Designing a minibinder against a Clostridium acetyltransferase

The target is an acetyltransferase (GNAT) family protein from Clostridium.

Target sequence: MEEINIRKADVKDFNFIASLSKQMGYEVSIEDVVCRYSYMVNNSNSLLLVAEENQEVVGWIQSEVHSKLGKYNFAMISGLVVDKNHRNKGIGTELILNTEKWCNKRGCYGVSLSSGKERKEAHNLYKKLGYINKEKYYFFYKILNKVTR

Starting binder sequence: MKAEYMSKKDFEKFLKEVKKIFKEEKKKGKSNEEIFKALNELALKHNFLLSEEQAEKLKKVLSENLDGLDIELLPFQVGKKAYLIIKAKEED

In silico complex, binder last:
């Protein structure tokens, strides 16, 4: 019986995280992962979880708590990756559920995310887990600087 | 192909930079999280390993300046590049 272990990311996971991120088409070096982790590791509003199966990291999820006026703080899922050879095994579900547990412990009102229209399998997963698609809103952005740190 | 250990001279200089961060960031009223960010930005610029003695000395300096927080040093190496991440041990 194989067990999926959801836990906080650690430095031993960096090679796996970089490799998984490249599957999603990100140009990600291990140095990028190191830098991102260093910003998150002591930030109580950030969470990076990994899914471990047979001592290998096969998925990760990143989320951040965003303060809003009043009491309606949301955690936003900013990234979710599951290894292409391990999909449809409930790994994405476990990553999301553990993020929701973290949010509940913090007293967040809810969990939100943005997902590209082409990600139909992900959309079906979110709907199954009770997420509501608010199709009436547009996403706007403006690039100010093309270089990220 | 192997990261190098920091010389005694370079380590003492590194400790002076660490203490300078504490002085400057505390004067600005920065939170511990903001101070950790500055410390990690500094640490990532120094691409050397620390000896066990150096690591213990660094942990002591960090803990003393962070109200006795228990400090975890997370070294990570890829080829000749060594990285050090400074983390507060989790308490909740």
């Amino acid at each position: 019986m194989e067990e999926i272990n959801i836990r906080k990311a650690d430095v031993k996971d960096f090679n796996f995280i970089a490799s998984l991120s490249k599957q999603m088409g990100y140009e990600v070096s291990i140095e990028d992962v190191v830098c991102r982790y260093s910003y998150m590791v002591n930030n109580s509003n950030s969470l990076l979880l990994v899914a471990e199966e047979n001592q290998e990291v096969v998925g990760w999820i990143q989320s951040e708590v965003h303060s809003k006026l009043g009491k309606y703080n949301f955690a936003m899922i900013s990234g979710l990756v599951v290894d292409k050879n391990h999909r449809n095994k409930g790994i994405g579900t476990e990553l999301i559920l553990n993020t929701e547990k973290w949010c509940n412990k913090r007293g967040c009102y809810g969990v939100s995310l943005s997902s590209g229209k082409e990600r139909k399998e992900a959309h079906n997963l979110y709907k199954k887990l009770g997420y509501i698609n608010k199709e009436k809103y547009y996403f706007f952005y403006k690039i100010l600087n093309k270089v990220t740190r | 192909m192997k990261a190098e250990y920091m010389s005694k001279k370079d380590f003492e200089k590194f400790l002076k930079e660490v203490k300078k961060i504490f002085k400057e960031e505390k004067k600005k009223g920065k939170s511990n999280e903001e101070i950790f960010k500055a410390l990690n930005e500094l640490a990532l610029k120094h691409n050397f390993l620390l000896s066990e003695e150096q690591a213990e000395k660094l942990k002591k300096v960090l803990s003393e300046n962070l109200d006795g927080l228990d400090i975890e040093l997370l070294p990570f190496q890829v080829g000749k590049k060594a990285y050090l991440i400074i983390k507060a041990k989790e308490e909740d």

Every structure and binding outcome here is a computational prediction, and none comes from an assay.

The first variant combines L74F, F76M and K87R. In the starting binder, these strand residues lie against the target: L74 against V11, F76 against V11, F14, I30 and V34, and K87 against V41. The combination probably impairs binding. F74 keeps its contact, and R87 adds a salt bridge to target D10 and a hydrogen bond to target Y37, but M76 loses V11 and I30. Poorer coverage of this hydrophobic patch may outweigh the polar gains.

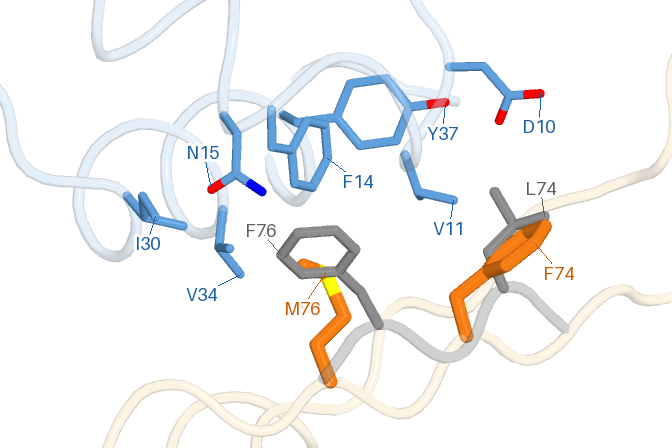
F76M and L74F near target V11, F14, I30 and V34, with old side chains gray, new ones orange and target residues blue. In every panel, a dashed line is a polar contact in that particular model; the description keeps to bonds found in a majority of the models.

Next, K87E alone reverses the charge of the lysine resting on target V41. Predicted affinity stands below that of the working design, still the starting binder. E87 continues to touch V41, so the cost may be electrostatic, since the target's acidic D10 is in the neighborhood.

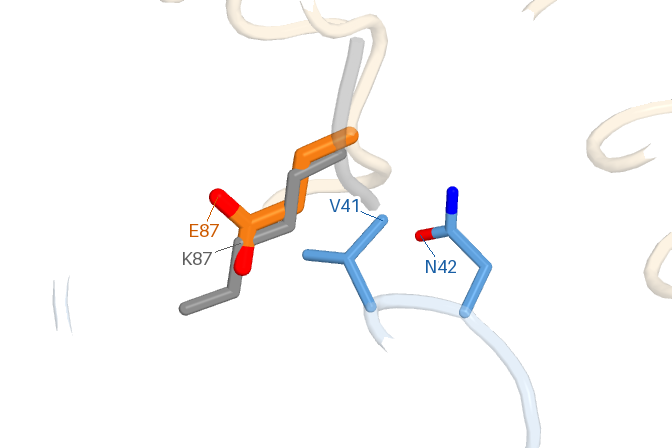
K87E with target V41 and N42.

Another variant brings together E33R, E41R and I86F. On the binder's second helix, E33 touches target N42 and N43 and hydrogen bonds to S44, while E41 meets target Y39. Strand residue I86 bonds to target N42 through its backbone. In the model, these substitutions appear to impair binding. F86 keeps the backbone bond, but R33 only grazes N42 and R41 makes no lasting contact, so the helix's lost grip is the likely cause.

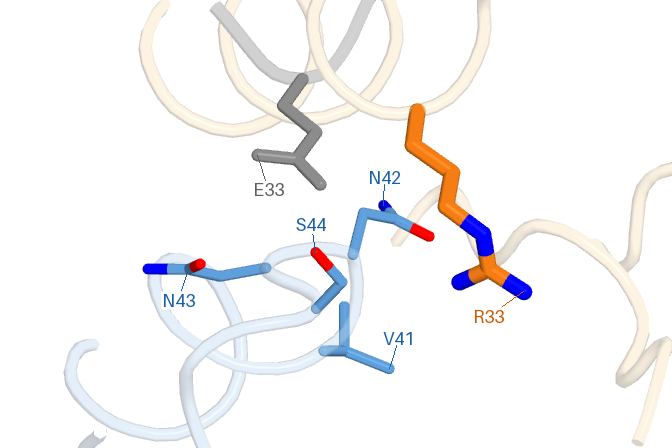
E33R with target V41, N42, N43 and S44.

Now consider E41D, L44F and Y83E. Binder E41 and L44 touch target Y39 and C35 respectively, and strand residue Y83 lies against target E31 and V34, hydrogen bonding to E31. The predicted result is a large regression from the working design. The binder cannot be placed reliably, so its new contacts are unknown. Swapping a ring for a carboxylate beside the acidic E31 is one plausible cause.

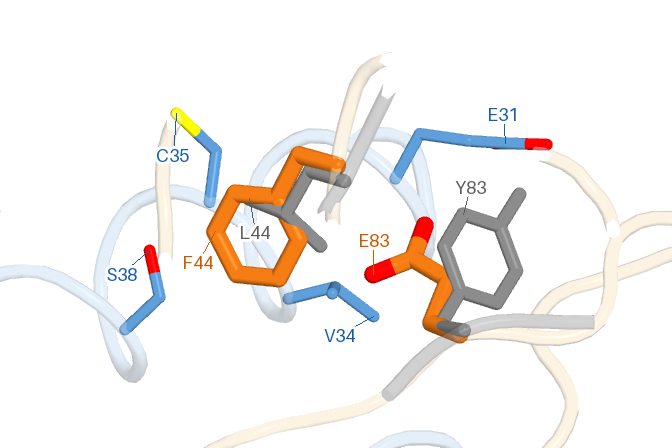
Y83E and L44F, laid onto the earlier design's pose, with target E31, V34, C35 and S38.

N40R, I85L and K87A alter the binder's helix contact with target S38, the strand isoleucine seated among target F14, Y37 and S38, and the lysine on V41. When they are introduced, the modelled complex is much weaker. Again no trustworthy arrangement emerges. Leucine branches differently from isoleucine, alanine has little reach and arginine adds bulk, and any of these could spoil the fit.

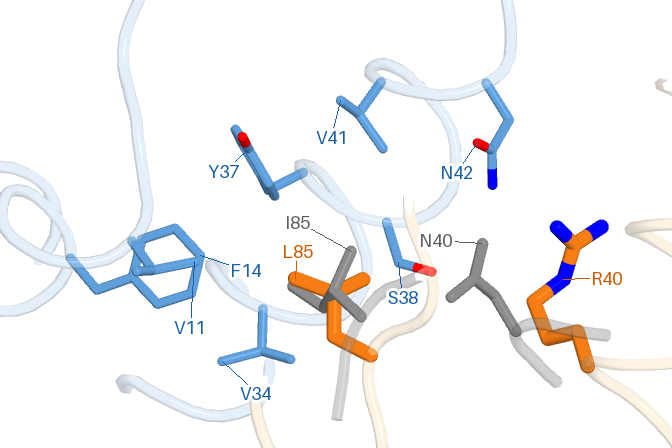
I85L and N40R with target F14, Y37, S38 and N42.

F36M replaces a helix phenylalanine that leans on target N42. The model suggests that this variant binds more strongly, and it becomes the working design. M36 still touches N42. Binder N40 gains a hydrogen bond to the backbone of target S38, and binder L44 reaches S38 and Y39, although binder Y83 loses its bond to E31. Flexible methionine may let the helix settle more comfortably than a rigid ring does.

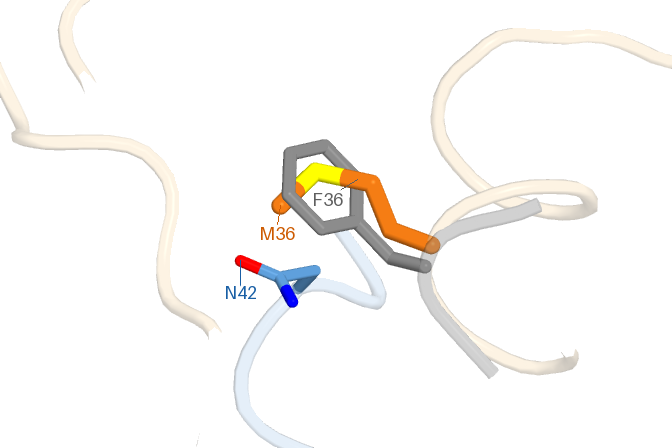
F36M with target N42.

M36R, F76Q and E90M then change that methionine by target N42, the phenylalanine on the target's hydrophobic patch, and a loop glutamate that forms a salt bridge with target K8. Together they probably impair binding severely. The binder's position is too uncertain to read contacts from. Polar glutamine should suit the patch poorly, but the added charge at 36 and the missing charge at 90 may contribute.

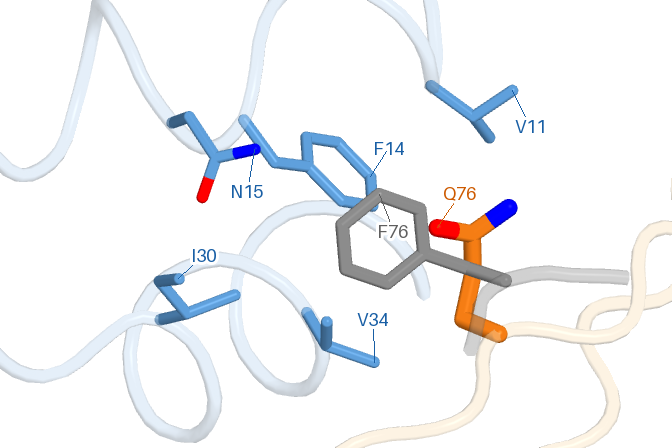
F76Q with target V11, F14, I30 and V34.

The next substitutions are E33R, K37R and E90M. Binder E33 touches target N42, N43 and S44 and hydrogen bonds to S44, binder K37 brushes Y39, and E90 pairs with K8. Computed affinity falls below that of the working design. R33 bonds to the backbone of N42, R37 lies against Y39 and M90 touches N42. These seem a poor trade for the S44 bonds and the salt bridge, and the contacts that binder N40 and L44 gained with F36M also disappear.

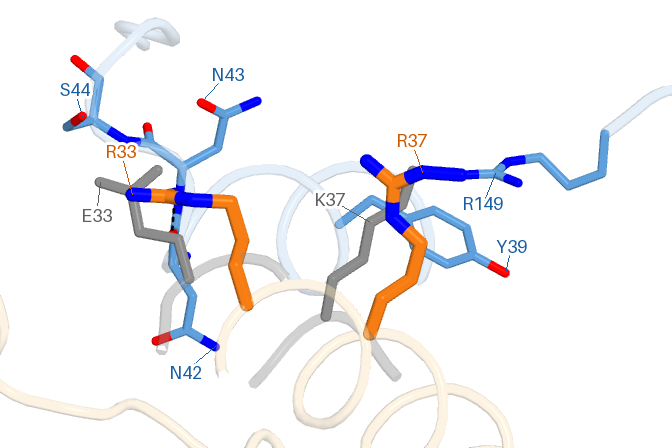
E33R and K37R with target Y39, N42, N43 and S44.

In the variant with F48K, P75V and V78D, neither the binder's loop residue F48 nor its strand residue P75 starts with a stable target contact, while V78 touches target I30. The set appears to improve predicted binding, and all of it is carried forward. K48 stays clear of the target, V75 skims V11, binder L74 reaches target Y37, and binder E90 lies closer against K8. Yet D78 sits near the like charge of target E31, and the contacts gained with F36M are lost. The contacts do not readily explain the gain, though valine may support the strand better than proline, which lacks a backbone NH.

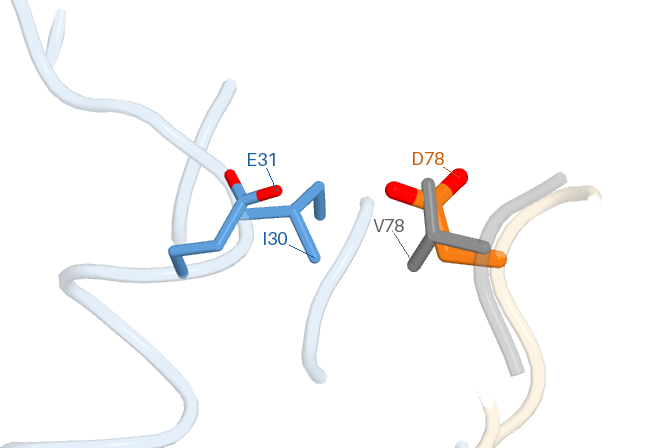
V78D with target I30 and E31.

N47T and L69K change binder loop residues with no lasting target contact, and accompany A88V, at a strand position whose backbone bonds to target N42. The predicted result is an improvement, and all three join the working design. V88 keeps the backbone bond, T47 and K69 stay off the target, and binder E90 loosens against K8 while retaining its salt bridge. No new contact accounts for the gain. Valine's preference for strands, or a charge replacing a possibly exposed leucine, may help the binder's own fold.

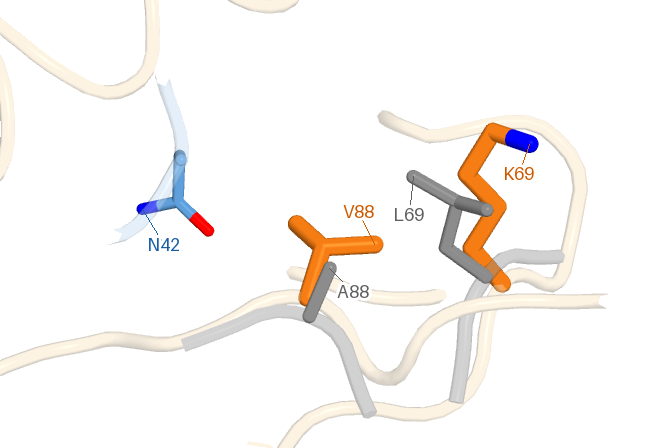
A88V and L69K with target N42.

K81H, I85V and I86T all fall on the binder's second strand. K81 forms a salt bridge with target E31, I85 contacts target F14, Y37 and S38, and I86 bonds to N42 through its backbone. With these substitutions, the computed complex is much weaker. T86 preserves its bond, but H81 disengages, the shorter V85 retains only Y37, and binder F76 loses V34. Losing a charge pair and hydrophobic contact together probably explains the drop.

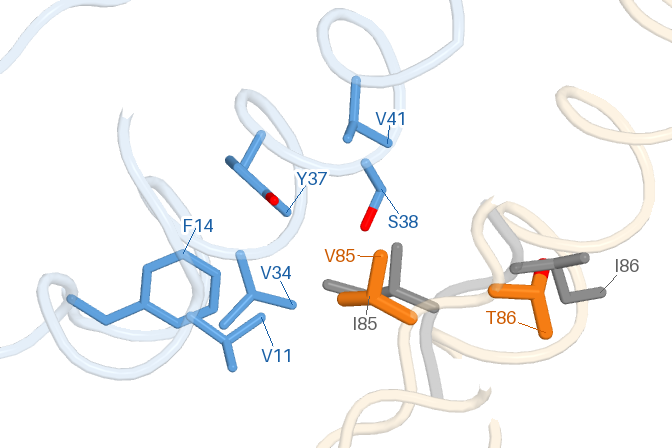
I85V and I86T with target F14, Y37, S38 and V41.

F76L alone replaces the binder ring that spans target V11, F14, I30 and V34. It seems from the prediction that this variant binds less strongly than the working design. L76 reaches only F14 and I30. Hydrophobicity by itself is evidently not enough here, and the side chain probably needs the breadth to cover the patch.

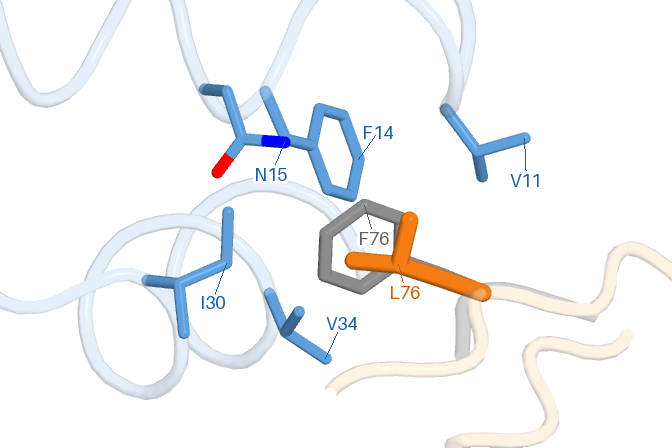
F76L with target V11, F14, I30 and V34.

L44F, L74Y and K87Y each introduce an aromatic ring. Binder L44 currently touches target C35 and S38, L74 touches V11 and Y37, and K87 touches V41. This combination probably impairs binding greatly. F44 trades S38 for V34, Y74 loses Y37, and Y87 stays on V41 without the positive charge. Binder D78 gains target I30, but F76 loses V11, which suggests that the added bulk disturbs the fit.

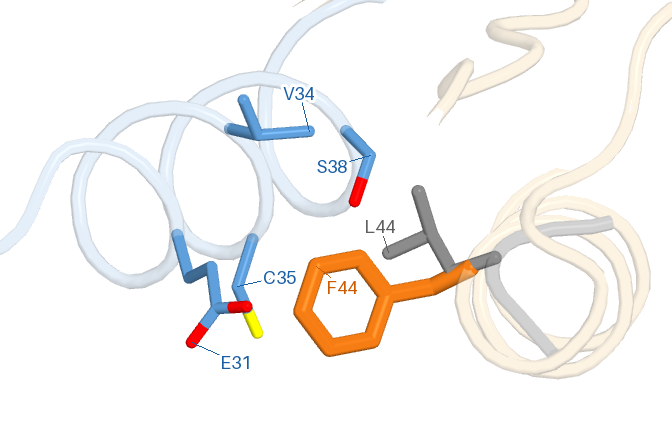
L44F with target E31, V34, C35 and S38.

E33Y replaces the binder glutamate that touches target N43 and hydrogen bonds to both the side chain and backbone of S44. Predicted affinity stands about level with that of the working design, which is retained. Y33 lies against N42 and N43 and bonds to the backbone of target Y39. Binder E41 also bonds to Y39, and binder L44 reaches V34. The S44 bonds thus seem replaceable when other contacts compensate.

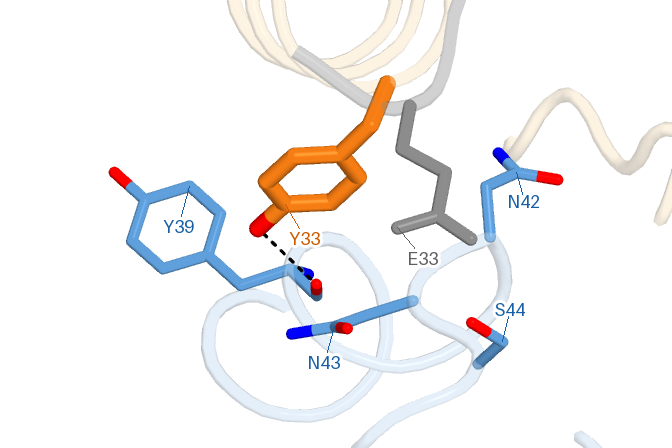
E33Y with target Y39, N42, N43 and S44.

E33P, F76W and I86V change that same glutamate, the ring on the hydrophobic patch, and a residue whose backbone bonds to target N42. In the model, they appear to impair binding. W76 covers the same target residues as phenylalanine and V86 keeps its bond, whereas P33 loses hold of the target. Proline, which can also distort a helix, is the likeliest cause, though tryptophan's size may matter too.

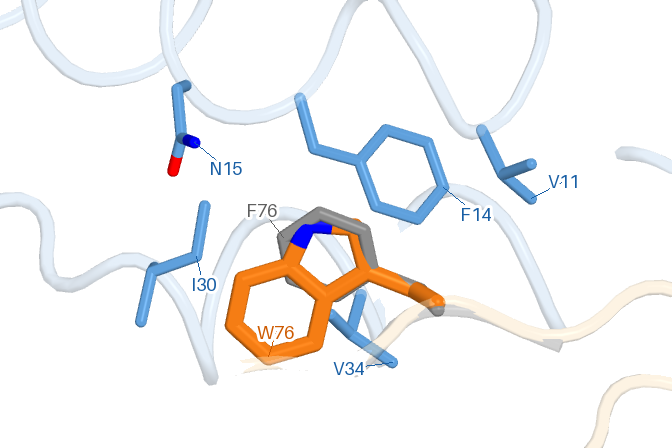
F76W with target V11, F14, I30 and V34.

M36F, F76L and E90L restore the binder's original ring beside target N42, shrink the residue on the patch, and replace the partner of target K8. The computed result is a large regression. F36 touches N42, L76 again misses V11 and V34, and L90 makes no lasting contact, although binder D78 and I85 pick up I30 and V34 respectively. The drop exceeds that for F76L alone, suggesting a further cost from the ring at 36, the lost salt bridge, or both.

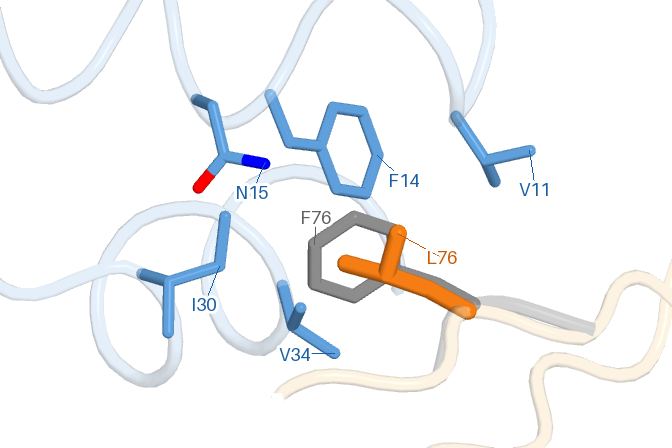
F76L with target V11, F14, I30 and V34.

E33D, L44V and K81R are chemically conservative. Binder E33 bonds to target S44, L44 touches C35 and S38, and K81 pairs with E31. When they are introduced, the predicted complex is weaker. R81 maintains the salt bridge, but D33 only skims target N42, N43 and S44, and V44 touches just V34. Both helix side chains are probably too short to reach their former partners.

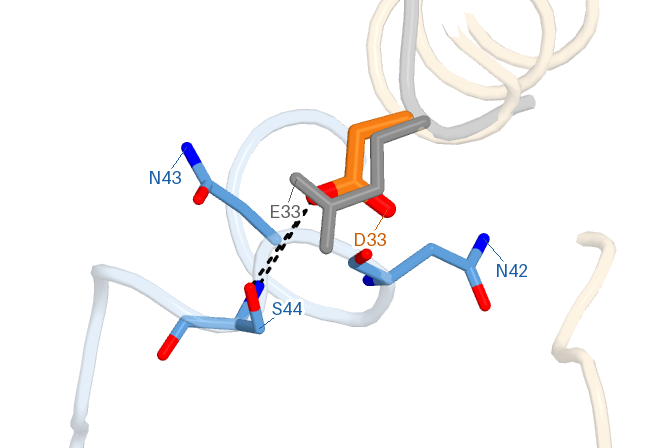
E33D with target N42, N43 and S44.

N40Y, K81R and V88H alter the binder residues that touch target S38, pair with E31 and bond through the backbone to N42. This variant seems, in the model, to bind less strongly than the working design. Y40 lies against S38 and Y39, both Y40 and H88 make new hydrogen bonds to N42, and R81 keeps the salt bridge. Despite these and some added hydrophobic contacts, binder E33 loses N43 and S44. Larger residues around N42 may push that part of the helix away.

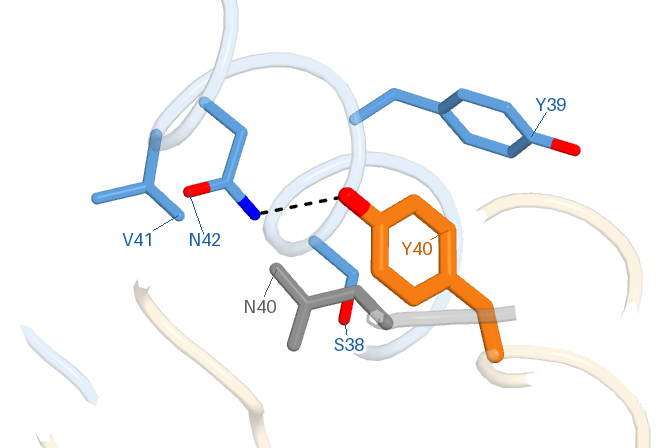
N40Y with target S38, Y39, V41 and N42.

The best design overall carries F36M, N47T, F48K, L69K, P75V, V78D and A88V. It is predicted to bind far better than the starting binder, with a confidently modelled interface.

Final binder sequence: MKAEYMSKKDFEKFLKEVKKIFKEEKKKGKSNEEIMKALNELALKHTKLLSEEQAEKLKKVLSENLDGKDIELLVFQDGKKAYLIIKVKEED

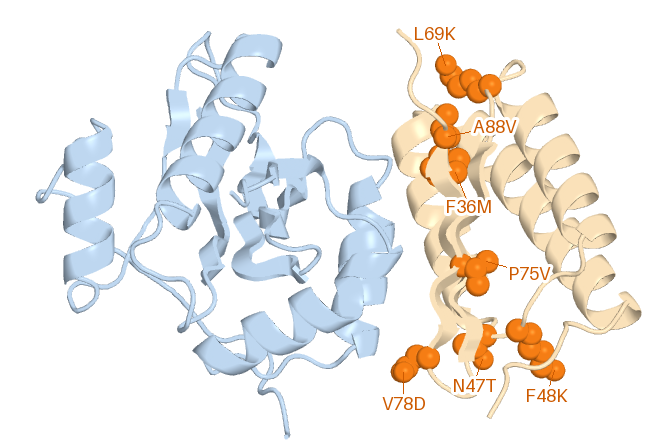
The final complex, with the target pale blue, the binder pale orange and the side chains that differ from the start as orange spheres.

Against this target, the predictions favor a broad hydrophobic side chain at binder position 76, with phenylalanine covering target V11, F14, I30 and V34, supported by L74, Y83 and I85. They also favor keeping binder K81 opposite target E31 and E90 opposite K8, although those pairs are only changed alongside other substitutions. Lysine is preferred to glutamate at binder position 87. The binder's backbone at 86 and 88 holds target N42 with a range of side chains.

On the binder's helix, the predictions favor methionine over phenylalanine at 36, keeping N40 and L44, and a residue at 33 that can reach and hydrogen bond to the target, as glutamate and tyrosine do. They disfavor smaller or polar residues on the hydrophobic patch, shortened side chains at 33, 44 and 85, and several bulky additions at once. Extra contacts alone do not ensure better predicted binding, and the accepted variants suggest that positions with little direct contact also deserve attention.